Nanobody edits against a bacterial DUF3363 domain-containing protein

The target is a DUF3363 domain-containing protein from bacteria, and the sequence used here may be only one domain of it.

Target sequence: MALRPCNRELAQAAKDIAADTGLAHRPVADGQRVAGIYRRSVMLASGRYTMLDDGMGFSLVPWKPVIEQRLGQQLAATVRGGGVSWEIGRQRGPAVG

The binder is a nanobody, and residues in both chains are numbered straight along the sequence shown.

Starting nanobody: EVQLVESGGGLVQPGGSLRLSCAASGFTNPVLHVAWFRQAPGKEREFVAESTLSGREYYGASVVGRFTMSRDDSKNTVYLQMNSLRAEDTAVYYCAAMEELSPDDYVQYWGQGTLVTVSS

The two are predicted to dock like this:
Amino acid sequence: MALRPCNRELAQAAKDIAADTGLAHRPVADGQRVAGIYRRSVMLASGRYTMLDDGMGFSLVPWKPVIEQRLGQQLAATVRGGGVSWEIGRQRGPAVG
Amino acid sequence: EVQLVESGGGLVQPGGSLRLSCAASGFTNPVLHVAWFRQAPGKEREFVAESTLSGREYYGASVVGRFTMSRDDSKNTVYLQMNSLRAEDTAVYYCAAMEELSPDDYVQYWGQGTLVTVSS
């Protein structure tokens, strides 16, 4: 049962996006923090990925429901062990009330 | 239990049209995305189209302008209208759907597929 989206499926998606957008693909290393504008998601057979565009290129980062409503926003995440930790809810409002 | 059932596949001539259906049932949480994939013999599964909960639609480069997604929420059914079909569109077409379990977790479901053959 080798249906996981290992390097091959993800690499093909990155090639397609690079060809379509003209942006350079910036692979994500384990433990790396990446940031950029959430431009779209990409649904692969094994799961969904997020295209983050930092103006110099783009990265594909695992997607989670918590970012569904944040299309077009500047986001950041750390990729580790095949998973992802999204930096969400970092806004600080007034502590009144 | 969650089920996705594709239908509408068949044999069609080049230049023809076909509409695929994906009937969904059994979801108890929000469905965030529904997508179509296809797999031709000897090839890797290829993204075809998706529709998000917010109403955004995305299409693969090989089908943009020819294929269109639509929904009928009263029937819990998503459609893929395929026009101007070509031999290279021959494939098994799969419906996939993503159910949100929590902000950090989801489940992706797949249908069993429906065969589309475009042949002159």

The structures, and every verdict on binding that follows, are computed from modelled interfaces; none of it has been measured.

The first mutant is A97Y, made on the starting nanobody, which serves as the working design for now. A97Y is predicted to leave the binder's hold on the target much looser than in the working design, so the edit is dropped. A97 sits in CDR3 and has no steady contact with the target, so no lost contact explains the result. The model also finds no reliable placement for the mutant, which leaves Y97 without a trustworthy contact to describe. One possible reason is size: tyrosine is far bulkier than alanine, and the loop may not have room for it.

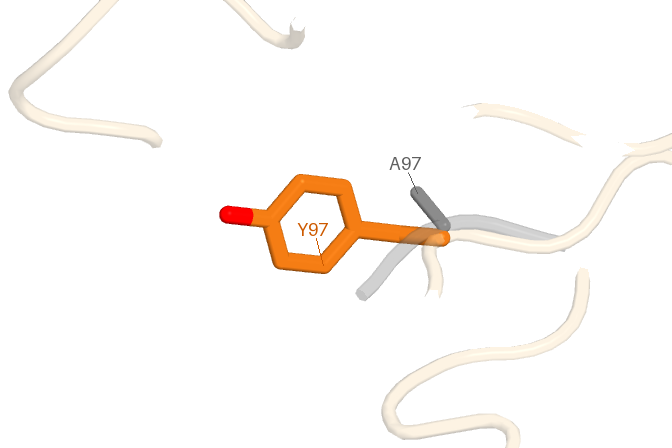
A97Y laid onto the working design's pose, with the old side chain in gray and the new one in orange; no target residue, which would be blue, is close enough to be drawn. These views use one predicted model apiece and draw its polar contacts as dashes; only those that persist from model to model count as bonds in the text.

The next mutant is A35F + E50R, again on the starting nanobody. Once the pair is made, the predicted interaction with the target is badly undermined, and the working design stays as it was. A35, in CDR1, rests against the target's M43. E50, in CDR2, forms a salt bridge with the target's R48. No dependable pose emerges for the mutant, so the new contacts are unknown. The likeliest reason is charge: arginine at position 50 would put a positive side chain where a negative one had been pairing with R48. The larger F35 may also do harm, and this mutant cannot separate the two.

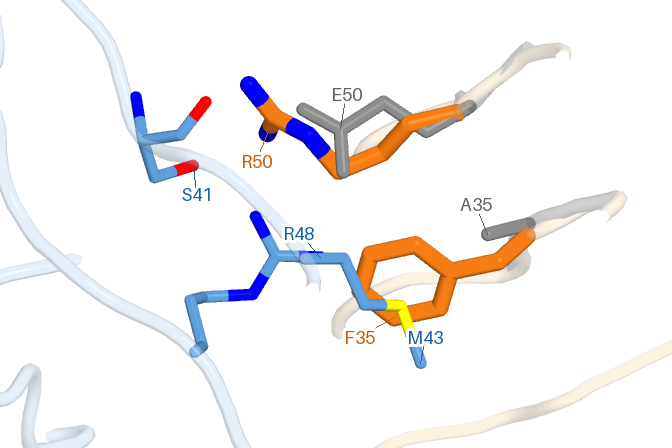
A35F and E50R laid onto the working design's pose, with the target's S41, M43 and R48 drawn.

What is modelled in this case is Y106A, and it appears to impair predicted binding to the target severely, so Y106 is kept. This CDR3 tyrosine does two jobs in the working design. Its side chain hydrogen-bonds to the backbone of the target's R48, and it also lies against W63 and P65. Alanine has neither a hydroxyl group nor an aromatic ring, so it can replace neither contribution. That loss probably accounts for the result, although the mutant's own pose is too uncertain to show what A106 touches.

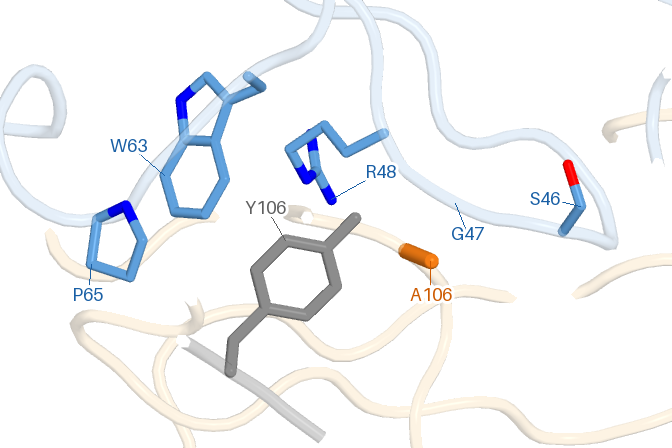
Y106A laid onto the working design's pose, with the target's S46, G47, R48, W63 and P65 drawn.

The following mutant is E50M + T52I, two edits in CDR2. Together they are predicted to leave the binder's hold on the target much looser than before, and neither is carried forward. E50 is the partner of the target's R48 in a salt bridge, while T52 has no steady contact with the target. The mutant's placement is unclear, so nothing firm can be said about M50 or I52. Methionine carries no charge and cannot form the salt bridge, which is a plausible cause. The part played by T52I remains unknown.

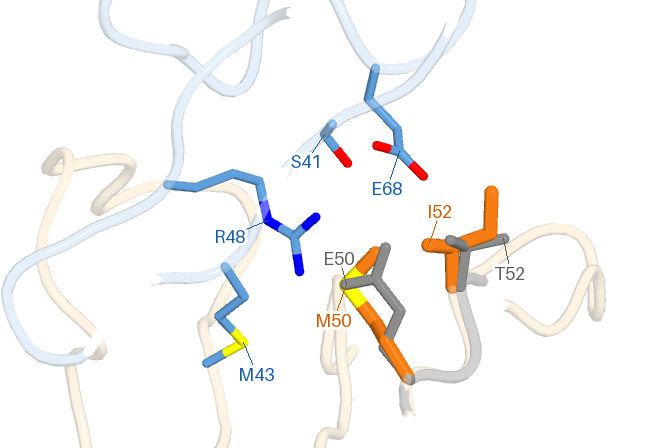
E50M and T52I laid onto the working design's pose, with the target's S41, M43, R48 and E68 drawn.

Next comes H33W, a single edit in CDR1. Once it is made, the predicted interaction with the target is heavily undermined, and H33 returns. In the working design H33 sits against the target's R48 and hydrogen-bonds to it. The model does not settle on a pose for the tryptophan version, so its contacts cannot be read. Tryptophan is considerably larger than histidine, and the likely reading is that this spot has little space for the extra bulk.

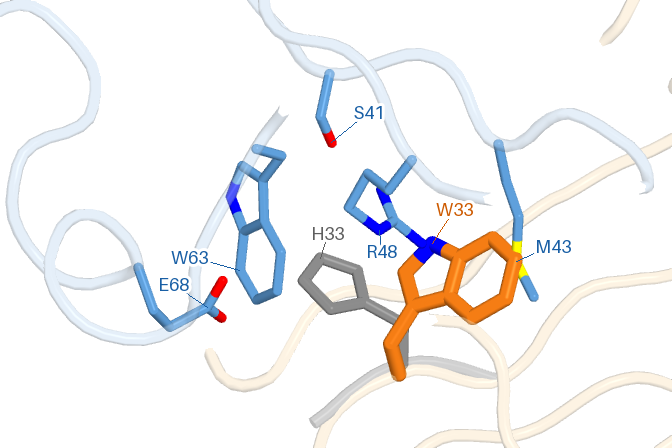
H33W laid onto the working design's pose, with the target's S41, M43, R48, W63 and E68 drawn.

What is modelled now is H33Y + Q108N, one edit in CDR1 and one in CDR3. The pair appears to impair predicted binding to the target, plainly though not as drastically as the mutants so far, and it is set aside. H33 contacts and hydrogen-bonds to the target's R48. Q108 touches M43, and its side chain hydrogen-bonds to the backbone of A45. Again there is no reliable pose to show what replaces these contacts. Asparagine is shorter than glutamine and may reach less well, but Y33 changed at the same time, so the blame cannot be assigned.

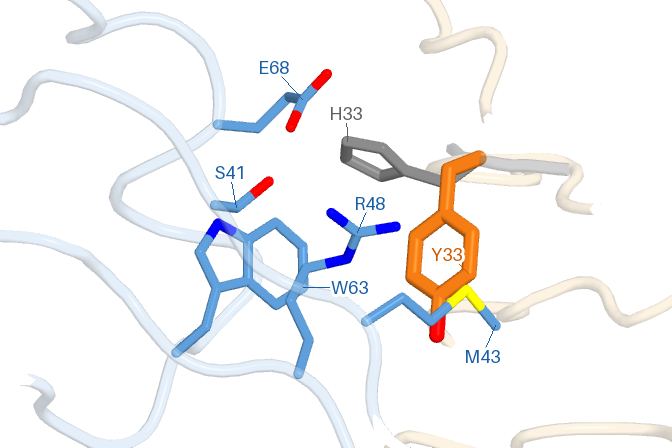
H33Y laid onto the working design's pose, with the target's S41, M43, R48, W63 and E68 drawn.

The next mutant is E50M + Q108T. It is predicted to leave the binder's hold on the target looser, again by a plain margin, and the working design is unchanged. The edits touch two separate contacts: the salt bridge from E50 to the target's R48, and the contacts of Q108 with M43 and the backbone of A45. The modelled placement is too unsure to reveal new ones. Losing the negative charge at position 50 is a reasonable explanation, since R48 then lacks its partner there. Threonine is also shorter than glutamine, and its share of the effect is not isolated.

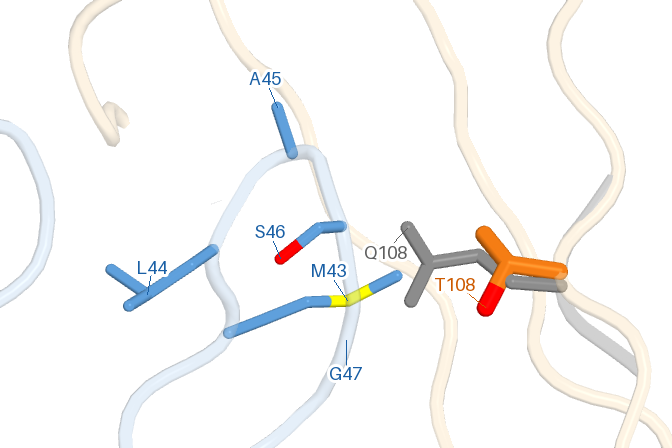
Q108T laid onto the working design's pose, with the target's M43, L44, A45, S46 and G47 drawn.

After that comes E50R + S102F. Once both edits are made, the predicted interaction with the target is badly undermined, so both are discarded. E50 pairs with the target's R48, whereas S102, in CDR3, only just reaches P65. The pose is unresolved once more. Arginine at position 50 would face the like-charged R48, and that repulsion is the simplest inference. Whether F102 helps, hurts or does nothing cannot be told from this mutant.

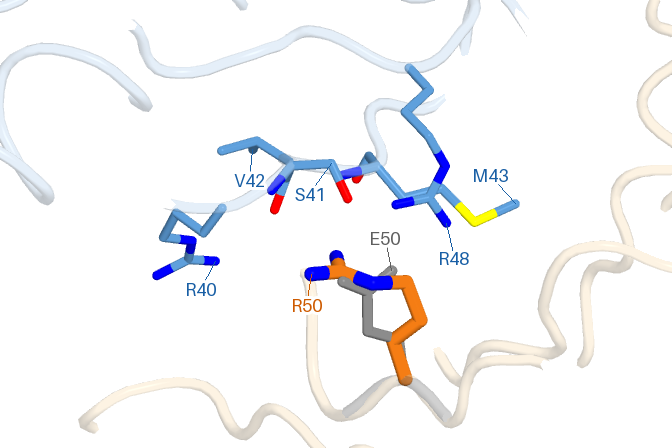
E50R laid onto the working design's pose, with the target's R40, S41, V42, M43 and R48 drawn.

What is modelled in this case is M98L + E100F, two neighbouring edits in CDR3. They appear to enhance predicted binding to the target, and both are carried into the working design. M98 had rested against the target's R48 and W63; L98 now sits against M43 and R48. E100 had touched only P65, while F100 reaches W63, P65 and E68. The binder also shifts in its modelled pose, so the gain may not come from these side chains alone. A likely contributor is the swap of a charged residue for an aromatic one beside W63 and P65, but the two edits are not tested apart.

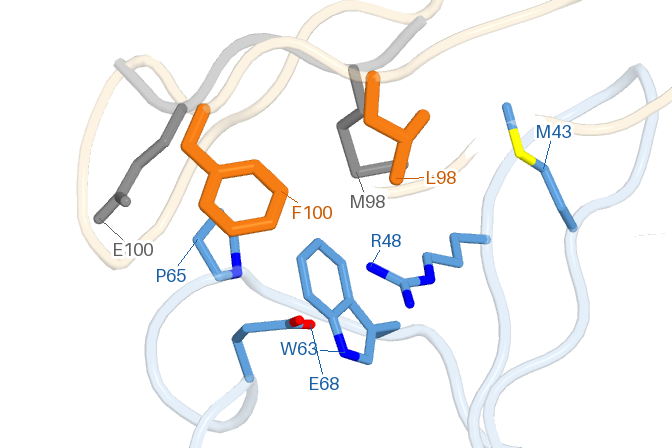
M98L and E100F, with the target's M43, R48, W63, P65 and E68 drawn.

Q108M is made on that updated design. It is predicted to leave the binder's hold on the target tighter, and the edit is kept. In the new pose the Q108 side chain had hydrogen-bonded to the backbone of the target's L44 and A45 while touching M43. M108 gives up those hydrogen bonds and lies against M43 and A45 instead. Elsewhere F47 gains contact with M43, and S54 gains hydrogen bonds to E68, while Y58 loses R40 and F100 loses E68. Nonpolar methionine is a natural neighbour for M43, but with so much moving at once, the source of the gain is uncertain.

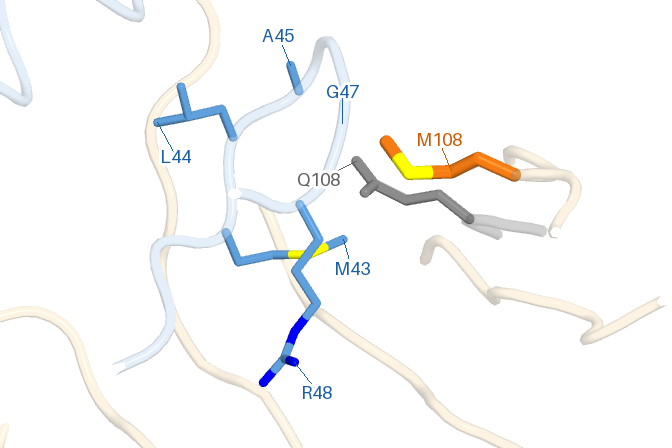
Q108M, with the target's M43, L44, A45, G47 and R48 drawn.

Position 33 comes up again with H33G. Once it is made, the predicted interaction with the target is strengthened, and glycine joins the working design. The hydrogen bond from H33 to the target's R48 disappears, and G33 only grazes that residue. Next door, L32 gains a backbone hydrogen bond to R48 and contacts with W63 and P65. There are costs too: the side-chain hydrogen bond from S54 to E68, the contact of F100 with W63, and the backbone hydrogen bond from D104 to K64 are all lost. The small size of glycine may let L32 settle closer, which would also fit the poor result for bulky W33.

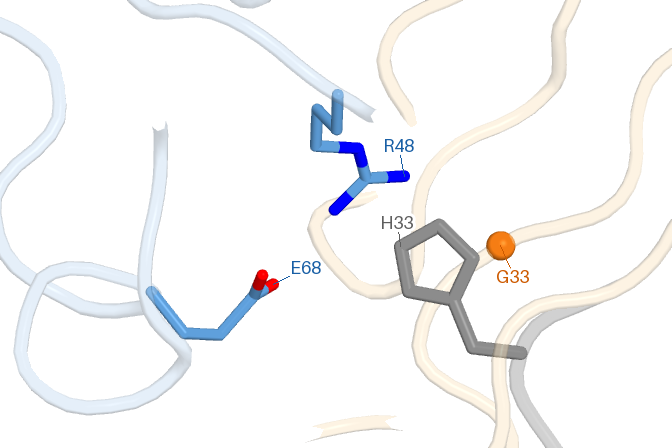
H33G, with the target's R48 and E68 drawn.

What is modelled next is Y58G, in CDR2. It appears to impair predicted binding to the target, by a plain margin, and Y58 stays. The tyrosine lies against the target's R40 in the current working design; glycine has no side chain to do so, and G58 makes no steady contact. Other contacts go as well: the backbone hydrogen bond from L32 to R48, the contact of E50 with M43, and the salt bridge between D104 and K64. The missing side chain is the probable starting point of the loss.

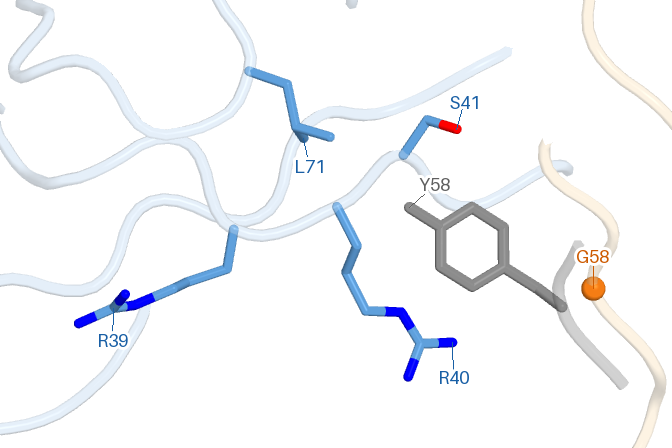
Y58G, with the target's R39, R40, S41 and L71 drawn.

M108Q reverses an edit adopted earlier, now with G33 in place. It is predicted to leave the binder's hold on the target about as it was, and M108 is retained. The methionine touches the target's M43 and A45. Q108 keeps M43 and restores a side-chain hydrogen bond to the backbone of A45. Here polar and nonpolar contacts seem to balance, so the advantage of methionine seen before G33 arrived does not show in this setting.

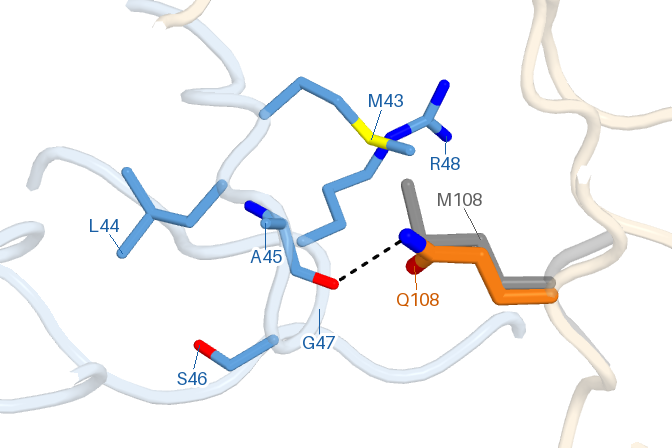
M108Q, with the target's M43, L44, A45, S46, G47 and R48 drawn.

The next mutant is A35M, in CDR1. Once it is made, the predicted interaction with the target is severely undermined, and A35 is restored. Both the alanine and the methionine touch the target's M43, so the direct contact survives on paper. What changes is the pose, which shifts, and with it go the backbone hydrogen bond from L32 to R48, the contact of E50 with M43 and that of L53 with E68. The extra bulk of methionine probably forces the binder out of its preferred placement.

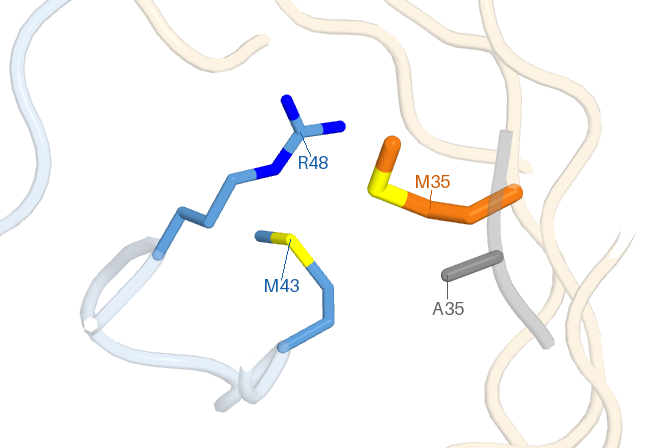
A35M, with the target's M43 and R48 drawn.

What is modelled in this case is D104Y, in CDR3, and it appears to leave predicted binding to the target unaffected. The edit is not adopted. D104 forms a salt bridge with the target's K64. Y104 loses that charge pairing but lies against K64 and V66, and its side chain hydrogen-bonds to the backbone of W86. The new contacts seem to make up for the old one, which suggests that this position does not depend on a negative charge.

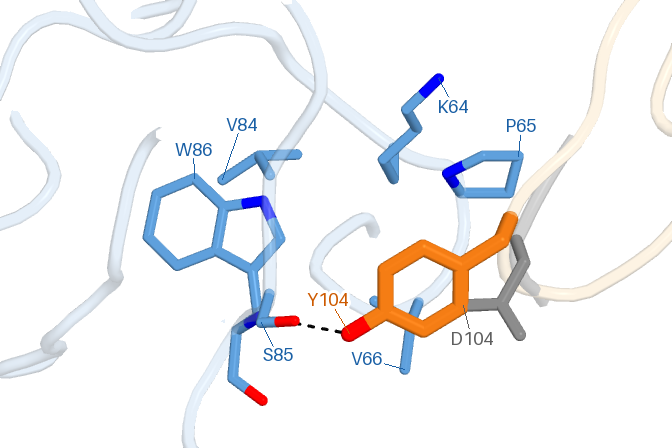
D104Y, with the target's K64, P65, V66, V84, S85 and W86 drawn.

Next is Y58W + L98E, joining CDR2 and CDR3. The pair is predicted to leave the binder's hold on the target much looser, and the working design stands. W58 still touches the target's R40, as Y58 did. E98 keeps the contacts of L98 with M43 and R48 and even adds a salt bridge with R48. Against that, L32 loses its backbone hydrogen bond to R48, F47 loses M43 and L53 loses E68. A charged side chain beside nonpolar M43 may be unfavourable, but the contacts do not fully explain so large a drop, and the edits are not separated.

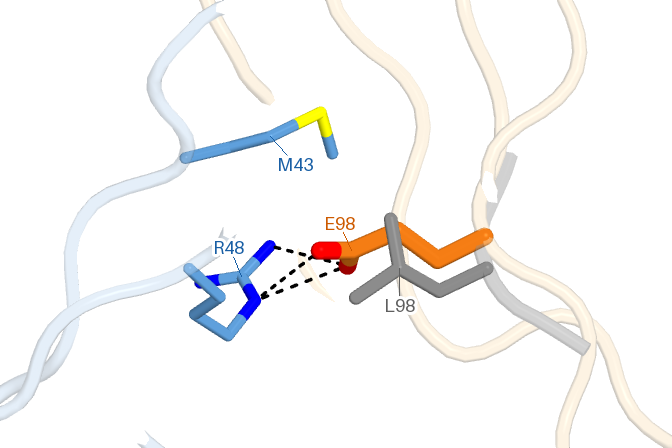
L98E, with the target's M43 and R48 drawn.

The following mutant is P103I, in CDR3. Once it is made, the predicted interaction with the target is preserved as in the working design, and the proline is kept. P103 touches the target's V66 and shares a backbone-to-backbone hydrogen bond with it. I103 does exactly the same. Both side chains are nonpolar, which suits V66, and the hydrogen bond does not rely on the side chain at all, so an even result is easy to accept.

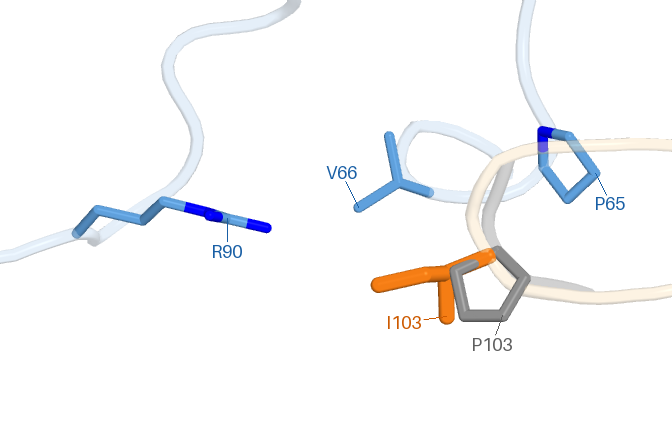
P103I, with the target's P65, V66 and R90 drawn.

What is modelled here is R56E + P103I, which adds a CDR2 edit to the previous one. The pair appears to leave predicted binding to the target unaffected, and neither edit is taken up. E56 touches the target's L71 just as R56 did, and I103 again keeps both of its contacts with V66. Elsewhere E50 gains a hydrogen bond to S41, while D104 loses its salt bridge with K64. Since L71 is uncharged, reversing the charge at position 56 may matter little.

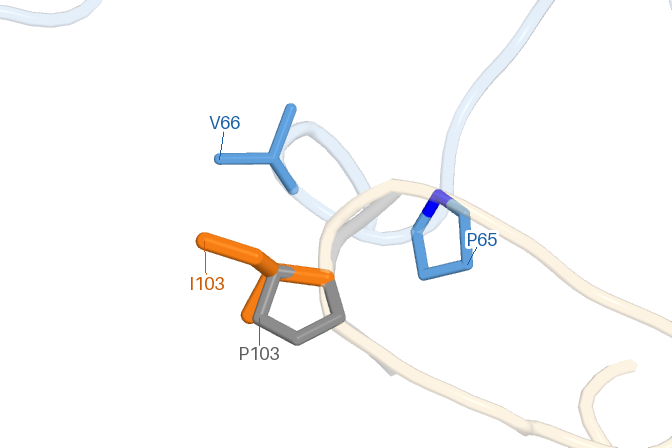
P103I in the mutant that also carries R56E, with the target's P65 and V66 drawn.

The overall best is therefore the working design that took its last change at H33G. It differs from the starting nanobody by H33G, M98L, E100F and Q108M, and its predicted binding is far better than the start's.

Final nanobody: EVQLVESGGGLVQPGGSLRLSCAASGFTNPVLGVAWFRQAPGKEREFVAESTLSGREYYGASVVGRFTMSRDDSKNTVYLQMNSLRAEDTAVYYCAALEFLSPDDYVMYWGQGTLVTVSS

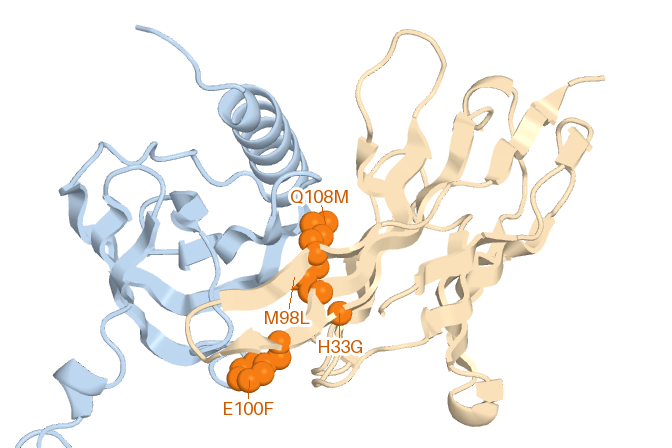
The whole final complex, with the target in pale blue, the binder in pale orange and the side chains that differ from the start shown as orange spheres.

Taken together, the predictions favor a binder that covers the target's M43, R48, W63 and P65 with mostly nonpolar and aromatic side chains, plus a negative charge for R48. Y106 is the clearest anchor: it supplies both a ring against W63 and P65 and a hydrogen bond to the backbone of R48, and cutting it back to alanine is very costly. E50 is best kept acidic to pair with R48. Every mutant with arginine or methionine there does worse, although each carries a second edit.

Small residues are favored in CDR1 at positions 33 and 35. Glycine at 33 comes with better contacts from L32, while tryptophan there does badly; tyrosine also fares poorly, but only alongside another edit. Alanine at 35 suits the space beside M43, and methionine there is harmful even though it still reaches M43. A contact that survives is no guarantee that the whole binder still sits well.

In CDR3, L98 and F100 together improve the prediction, though their separate shares are unknown. Glutamate at 98 is best avoided, with the caution that it was tried only beside Y58W. Position 108 accepts methionine or glutamine about equally in the final setting; the shorter asparagine and threonine appear only in weaker pairs. In CDR2, position 58 needs a side chain that can cover R40, so glycine is a poor choice, and tyrosine is the safe one.

Other positions are more forgiving. Position 103 takes proline or isoleucine against V66, position 104 takes aspartate or tyrosine near K64, and position 56 seems to tolerate either charge beside L71, though that edit was tried only with P103I. The predictions favor leaving the anchors alone, keeping bulk out of positions 33 and 35, and looking for variety at these more tolerant sites.